User: The target is the molybdopterin biosynthesis protein MoeB from Gimesia.

Target sequence: MQTISTTELRGKMQRNEKGILVNTLTQDEFEKAHIPNSLNIPEQQDDFVSQVEQAAGSKELPVIVYCASQECGSSEQAAQKLEQAGFSNVYDYEGGANSWSEAGEQLVAGA

Starting nanobody, numbered sequentially like the target: QVQLVESGGGLVQPGGSLRLSCAASGFTSSKVIMGWYRQAPGKQRELVARFIGDDITNYADSVKGRFTISGDNAKNTVYLQMNSLKPEDTAVYYCNAIIIEDGSIGNTGYYWGQGTQVTVSS

The predicted pose of the binder on its target:
């Protein structure tokens, strides 16, 4: 799997590049703070991979996964699961919501 | 403009049943994820059930076995069958639609209905 920086993610969003942005935290954590336009699919759910495939519409659409911070492991676990399932374009935004906020970008609350 | 129209709420005795429905319109995307959230007085809004695709559903633990979400993808409509209702289920139920336009990062939108009241009381 590949990692992606805050600058790269910001650029992809500004250019409206193909892909989906997946928050891998629990629903409760997602609702406290998340990157705008991200979809919450908790990594711990048994059908995580199937949910991502349905949301993306294929295994070829780029999927960017993230969680709270560099110390949060759920996005790395999510990326590994997706690659093992045959997703061809998986990115882990390791810095997560914390890095997004530290870079001056806005986080949102609620569902 | 996206519109969500909920129906089916009401007053019911404990142990009773209600069926909620919600239809989404005003968009051209073929990828829509629909679900139901609820908010009881003085509480935060919580997920009840989400319908992601044909056979993929999520339920809150508190409703598993009692509530069933289903959908009609051709009509962008979702239903929530609520059985064995309890006073704790009393809340405003909100339809939610997550619309993923053209598969682009940054084009995922969250949309909400006006809510429908469900009251479970003797």

Reply: All structures and effects on binding discussed here are computed, not measured.

User: The first candidate makes Ser104→Thr and Tyr110→Ile in the binder's CDR3 loop. Ser104 hydrogen-bonds to the backbone of target Asn16, and Tyr110 rests against target Phe30 and Ala111. What happens?

Reply: The pair is predicted to impair binding, so the starting nanobody remains the working design. Thr104 touches target Asn16 and Glu17 without the hydrogen bond, and Ile110 finds no steady partner. Either loss could be responsible.

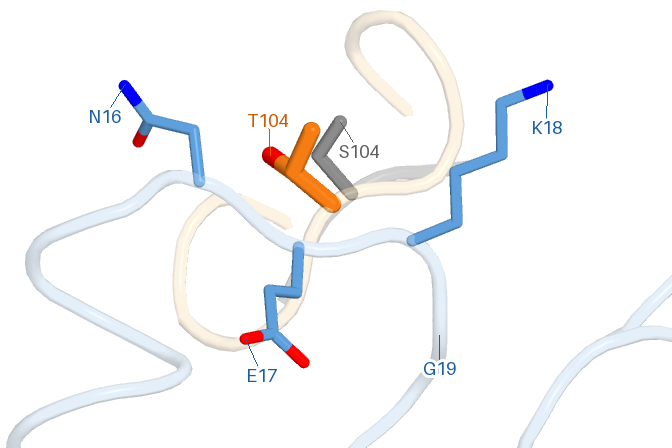
Binder Ser104→Thr, with the old side chain gray, the new one orange, and target Asn16, Glu17, Lys18 and Gly19 blue. The close-ups each come from a single predicted structure, whose polar contacts are dashed; some don't hold up in repeat predictions, and the text doesn't count them.

User: What about Arg50→Thr in CDR2 with Gly103→Lys in CDR3? Arg50 hydrogen-bonds to the backbone of target Asn40, while Gly103 pairs backbone to backbone with target Gly19.

Reply: This is computed to be strongly unfavorable. The binder cannot be placed reliably, so its new contacts are unknown. Threonine is probably too short to replace arginine's bond, and lysine may be repelled by target Lys18.

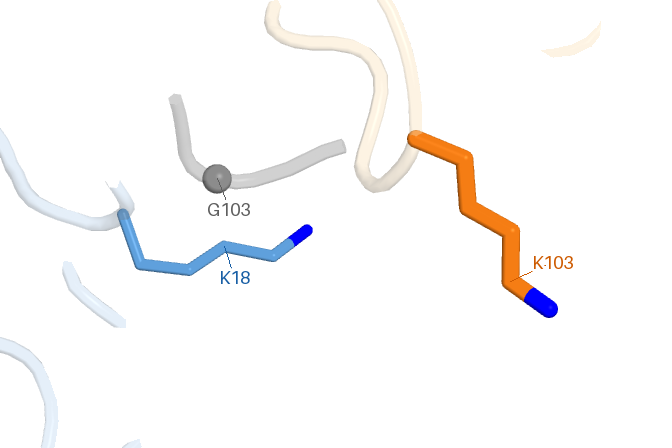
Binder Gly103→Lys near target Lys18, with the variant laid onto the earlier design's pose.

User: And Asp102→Pro with Ser104→Gln? In CDR3, the backbone of Asp102 bonds to target Lys18, and Ser104 bonds to target Asn16.

Reply: They are predicted to be harmless but bring no gain, and are not kept. Pro102 takes over the backbone bond to target Gly19 from binder Gly103, while Gln104 touches target Asn16 without bonding. The loop seems mostly to rearrange its contacts.

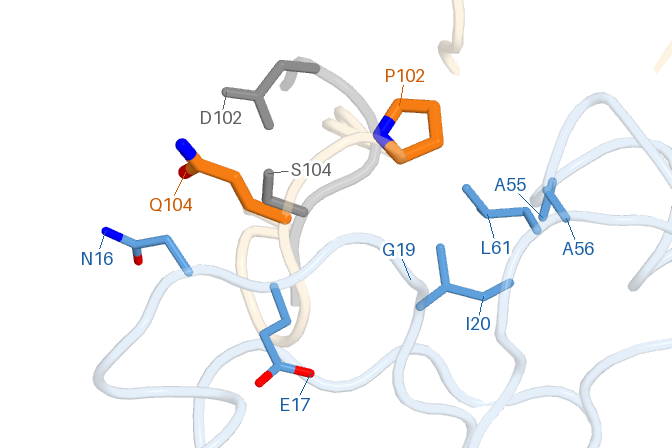
Binder Asp102→Pro and Ser104→Gln among target residues including Asn16, Glu17 and Gly19.

User: Next come Ile56→Thr and Gly103→Tyr. Ile56, in CDR2, lies against target Ser50, Gln51 and Gln54, and Gly103 has its backbone bond to target Gly19.

Reply: This candidate is predicted to improve binding and becomes the working design. Thr56 touches the same three residues. Tyr103 keeps the backbone bond and adds packing against target Ala56 and Leu61, while binder Asp102 gains a salt bridge to target Lys18. The likeliest benefit is a ring covering a nonpolar patch that glycine cannot reach, though the two mutations are not separated here.

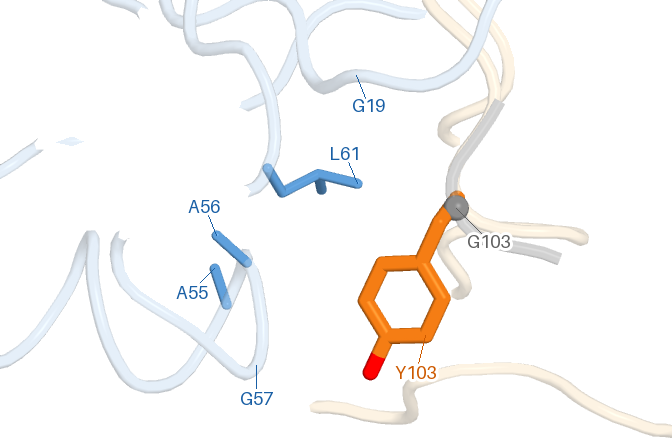
Binder Gly103→Tyr beside target Gly19, Ala56 and Leu61.

User: How do Tyr103→His and Thr108→Ile fare? Tyr103 covers target Ala56 and Leu61. Thr108, also in CDR3, pairs with the backbone of target Asn37 and touches target Ser38 and Leu39.

Reply: They are predicted to be very harmful. His103 still meets the patch and even adds bonds to the target backbone, but Ile108 contacts only target Asn37, and the salt bridge to target Lys18 disappears. The new polar bonds may not repay a smaller ring and reduced packing at position 108.

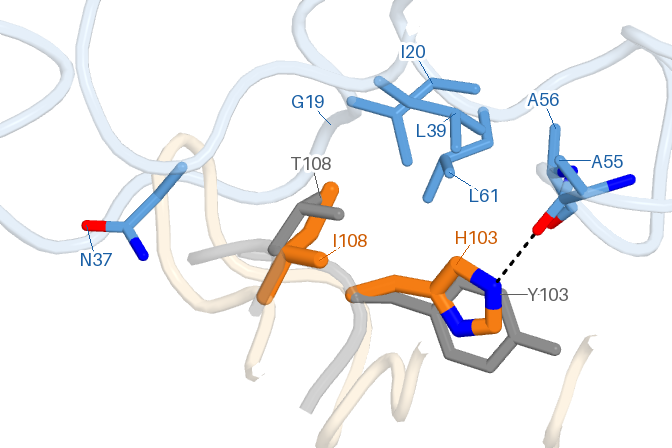
Binder Tyr103→His and Thr108→Ile with target Asn37, Leu39, Ala55, Ala56 and Leu61.

User: What of Gly53→Ser in CDR2 and Gly106→Met in CDR3? Gly53 only grazes target Gln54, and the backbone of Gly106 bonds to target Asn37.

Reply: The combination is computed to be unfavorable. Ser53 adds little, whereas Met106 reaches target Met13, Asn16 and Asn37. Elsewhere, binder Arg50 loses its bond to target Asn40, and binder Ser104 and Ile105 lose some packing. Making room for side chains may disturb existing contacts.

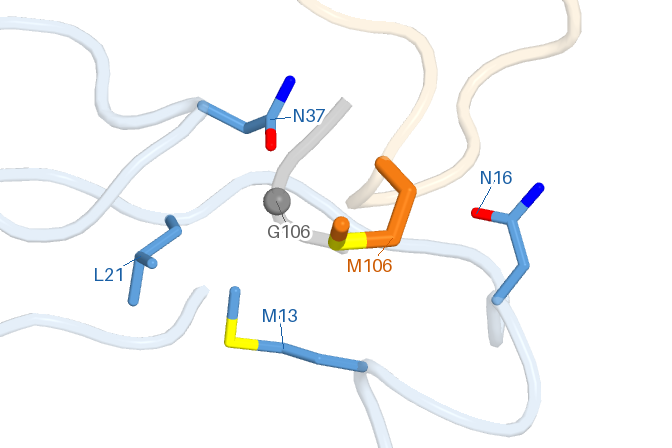
Binder Gly106→Met near target Met13, Asn16, Leu21 and Asn37.

User: In CDR1, consider Lys31→His and Ile33→Phe. Both old residues touch target Ala55, and Lys31 also bonds to the backbone of target Gln54.

Reply: These are predicted to impair binding severely. His31 merely skims the surface, and Phe33 still meets only target Ala55. The bond to target Asn40 and the salt bridge to target Lys18 also go. Histidine probably lacks lysine's reach, and the bulky phenylalanine may nudge its neighbors away.

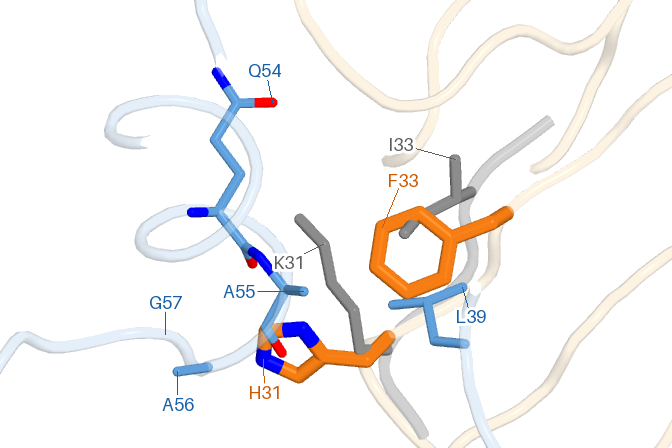
Binder Lys31→His and Ile33→Phe facing target Leu39, Gln54 and Ala55.

User: Suppose Tyr103→Gly comes with Ser104→Thr. The tyrosine sits on target Ala56 and Leu61, and the serine against target Asn16.

Reply: That is computed to be highly unfavorable. Gly103 retains the backbone bond to target Gly19 but leaves the patch bare, and Thr104 touches target Asn16 and Glu17. Binder Thr56 is still present, which suggests the ring matters to the earlier gain, although Thr104 may share the blame.

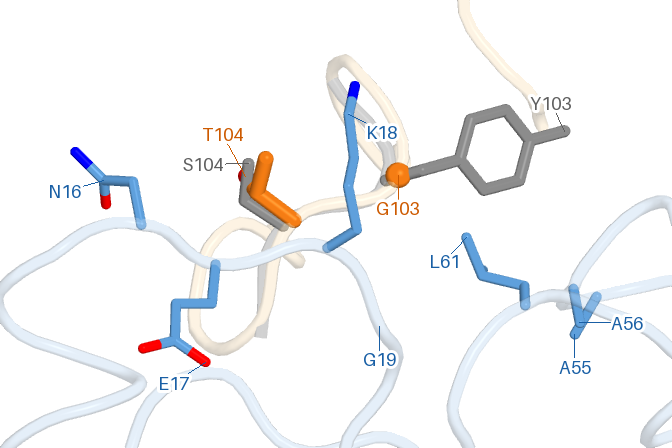
Binder Tyr103→Gly and Ser104→Thr with target Asn16, Glu17, Gly19, Ala56 and Leu61.

User: What follows from Ile100→Val and Tyr110→Arg in CDR3? Ile100 contacts target Ile20 and Ala55. Tyr110 contacts target Phe30 and Ala111 and bonds to the backbone of target Asn40.

Reply: The pair is predicted to be very harmful. Both new side chains make only marginal contact, and binder Thr108 loses its backbone pairing with target Asn37. Valine, one carbon smaller, may leave a nonpolar gap, but this candidate cannot distinguish that from losing the tyrosine.

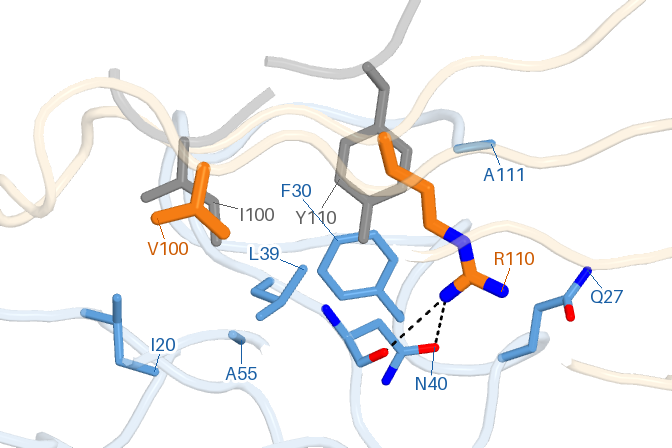
Binder Ile100→Val and Tyr110→Arg with target Ile20, Phe30, Asn40, Ala55 and Ala111.

User: And Tyr110→Arg with Glu101→Tyr? Tyr110 starts with those same contacts, while Glu101, also in CDR3, has no steady partner on the target.

Reply: This pairing is predicted to be helpful, and both mutations join the working design. Arg110 bonds to the backbones of target Ser38 and Ala111, and binder framework residues Tyr37 and Leu47 reach target Ala111 and Gln27, respectively. Tyr101 makes no lasting contact, so its role is unexplained. Arginine evidently can fit here, which casts suspicion on Val100 in the previous candidate.

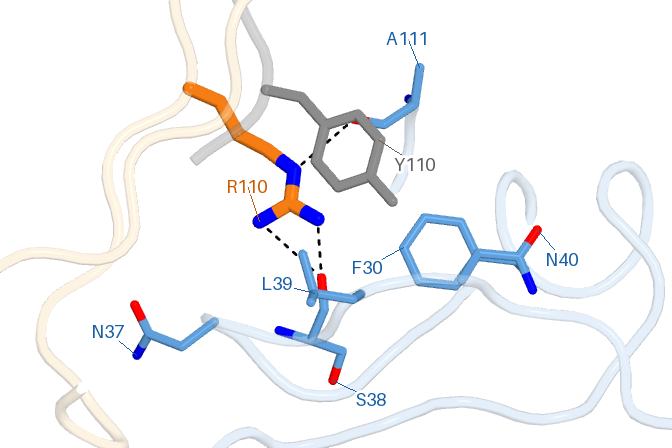
Binder Tyr110→Arg beside target Phe30, Ser38, Asn40 and Ala111.

User: Now take Ile52→Leu and Ile105→Pro. Ile52, in CDR2, touches target Gln51, Gln54 and Ala55. Ile105, in CDR3, nestles among target Lys12, Met13, Lys18 and Gly19 and pairs with the backbones of target Glu17 and Gly19.

Reply: They are predicted to impair binding greatly. The binder shifts on the target, Leu52 keeps only target Gln51, and Pro105 has no stable contact. Proline lacks a backbone amide hydrogen, so it plausibly breaks the pairing as well as removing isoleucine's packing.

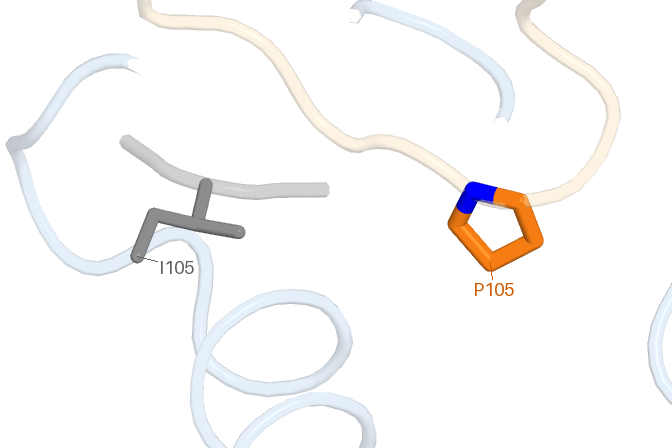
Binder Ile105→Pro, with the old binder laid onto the new pose and no target residue close enough to draw.

User: What about Thr56→Ile with Asp102→Glu? Thr56 lies against target Gln51 and Gln54, and Asp102 bonds through its backbone to target Lys18.

Reply: The change is computed to be neutral, and the working design stays as it is. Both replacements reproduce the old contacts. Position 56 seems to accept either side chain, again pointing to binder Tyr103 as the likely source of the first gain.

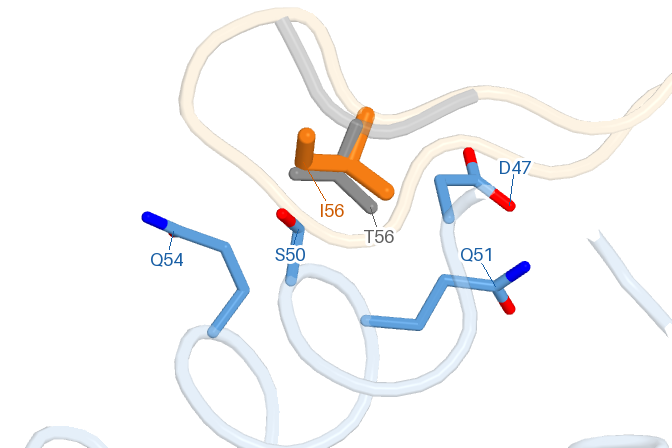
Binder Thr56→Ile near target Asp47, Ser50, Gln51 and Gln54.

User: How about Gly53→Ser with Ser104→Ile? Gly53 hardly reaches target Gln54, while Ser104 touches target Asn16 and bonds to its backbone.

Reply: This candidate is predicted to be harmful. Ser53 gains a hydrogen bond to target Gln54, but Ile104, having no hydroxyl, can only lean on target Asn16. That lost bond may matter, yet Gln104 drops it without apparent cost, so isoleucine's branched shape or the loss of Gly53 may count for more.

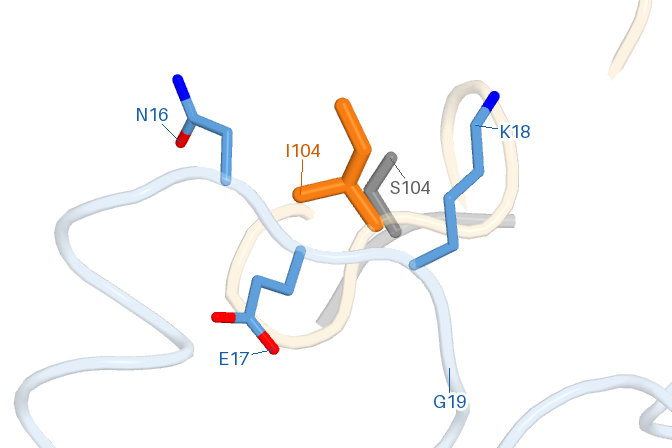
Binder Ser104→Ile alongside target Asn16, Glu17, Lys18 and Gly19.

User: Consider Ile52→His and Asn107→Gln. Ile52 rests on target Gln51, Gln54 and Ala55, and Asn107, in CDR3, brushes target Asn16 and Asn37.

Reply: Together they are computed to be strongly unfavorable. No dependable arrangement of the complex emerges, so contacts cannot explain it. One possibility is that a polar ring fits poorly where isoleucine meets the target helix.

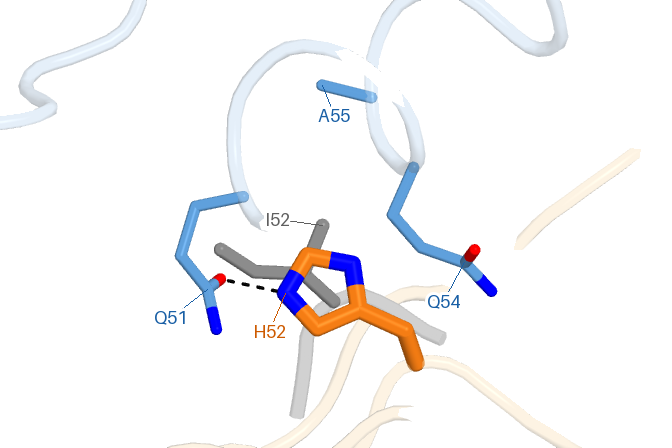
Binder Ile52→His with target Gln51, Gln54 and Ala55.

User: What do Gly53→Thr and Tyr103→Asn do? Gly53 is at the edge of contact with target Gln54, and Tyr103 spans target Ala56 and Leu61.

Reply: They are predicted to impair binding sharply. Thr53 now presses on target Gln54. Asn103 preserves the bond to target Gly19 and touches target Leu61, but misses Ala56. A small polar side chain probably covers this patch poorly, and replacing the glycine may add strain.

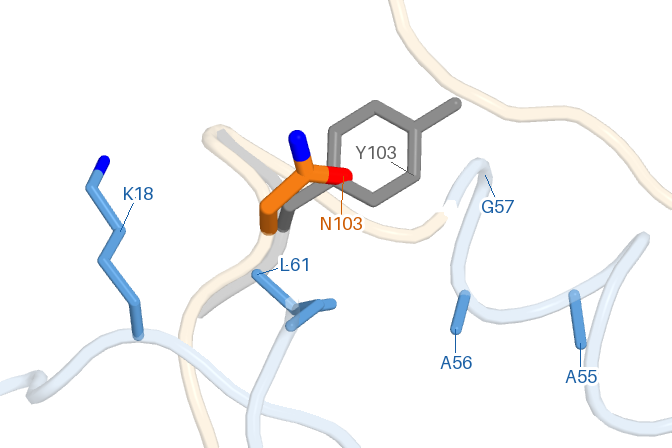
Binder Tyr103→Asn near target Lys18, Ala56 and Leu61.

User: And Tyr103→Glu with Arg110→Glu? Tyr103 occupies that same patch, and Arg110 bonds to the backbones of target Ser38 and Ala111.

Reply: These are predicted to be very harmful, leaving no trustworthy placement of the binder. Chemistry suggests two reasons: Glu103 would put a charge on a nonpolar surface, and the Glu110 side chain cannot donate hydrogen bonds to backbone carbonyls as arginine can.

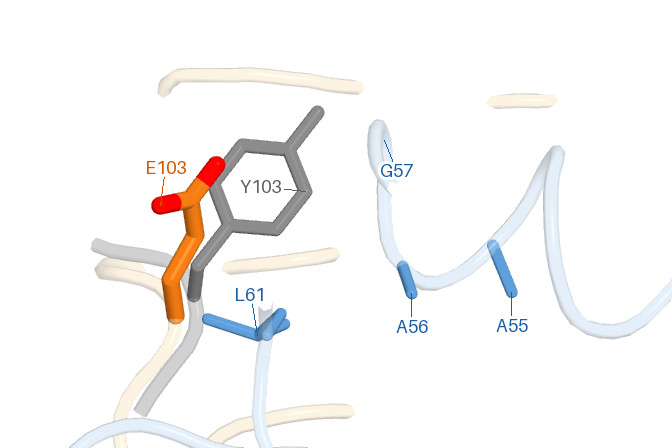
Binder Tyr103→Glu with target Ala55, Ala56, Gly57 and Leu61.

User: What happens with Thr57→Ser and Ile105→Val? Thr57, in CDR2, scarcely meets target Asp47. Ile105 sits against target Lys12 and Met13 and pairs with target Glu17 and Gly19.

Reply: The pair is computed to be highly unfavorable, although each side chain loses just one carbon. The modelled complex is too uncertain to show new contacts. Because Thr57 is peripheral, underfilling the space around position 105 is the likelier cause, but it is not isolated.

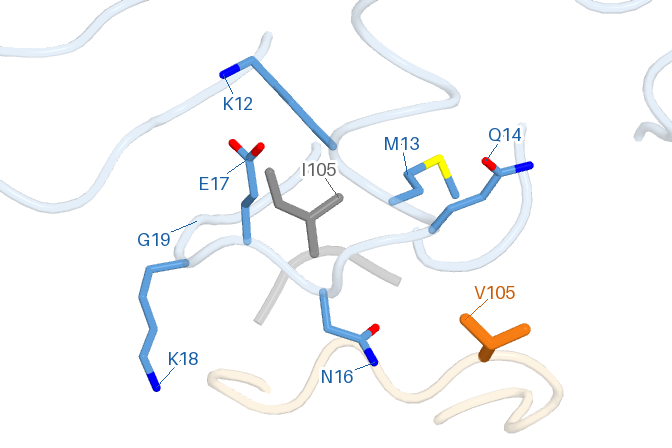
Binder Ile105→Val near target Lys12, Met13, Glu17 and Gly19, with the variant laid onto the earlier design's pose.

User: Which design comes out best overall?

Reply: It is the working design carrying Ile56→Thr, Glu101→Tyr, Gly103→Tyr and Tyr110→Arg: QVQLVESGGGLVQPGGSLRLSCAASGFTSSKVIMGWYRQAPGKQRELVARFIGDDTTNYADSVKGRFTISGDNAKNTVYLQMNSLKPEDTAVYYCNAIIIYDYSIGNTGRYWGQGTQVTVSS

Together these mutations are predicted to improve binding greatly over the start, with moderate confidence in the modelled interface.

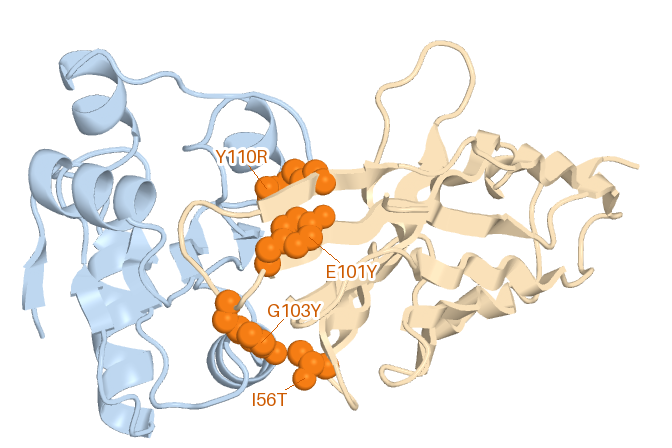
The whole final complex, with the target pale blue, the binder pale orange and the side chains that differ from the start as orange spheres.

User: What does this target want from a binder?

Reply: The predictions favor a CDR3 that pairs with the backbone of target Glu17 and Gly19, flanked by nonpolar packing: binder Ile105 against target Lys12 and Met13, and binder Tyr103 over target Ala56 and Leu61. They also favor isoleucine at binder positions 52 and 100, threonine at 108 beside target Asn37, and long hydrogen-bond donors at binder positions 31, 50 and 110 that reach the target backbone.

Binder positions 56 and 102 appear tolerant. The predictions argue against smaller or charged residues at 103, proline or valine at 105, threonine or isoleucine at 104, and replacing the glycines at 53 and 106. Since every candidate changes two residues, each of these single-position preferences remains an inference.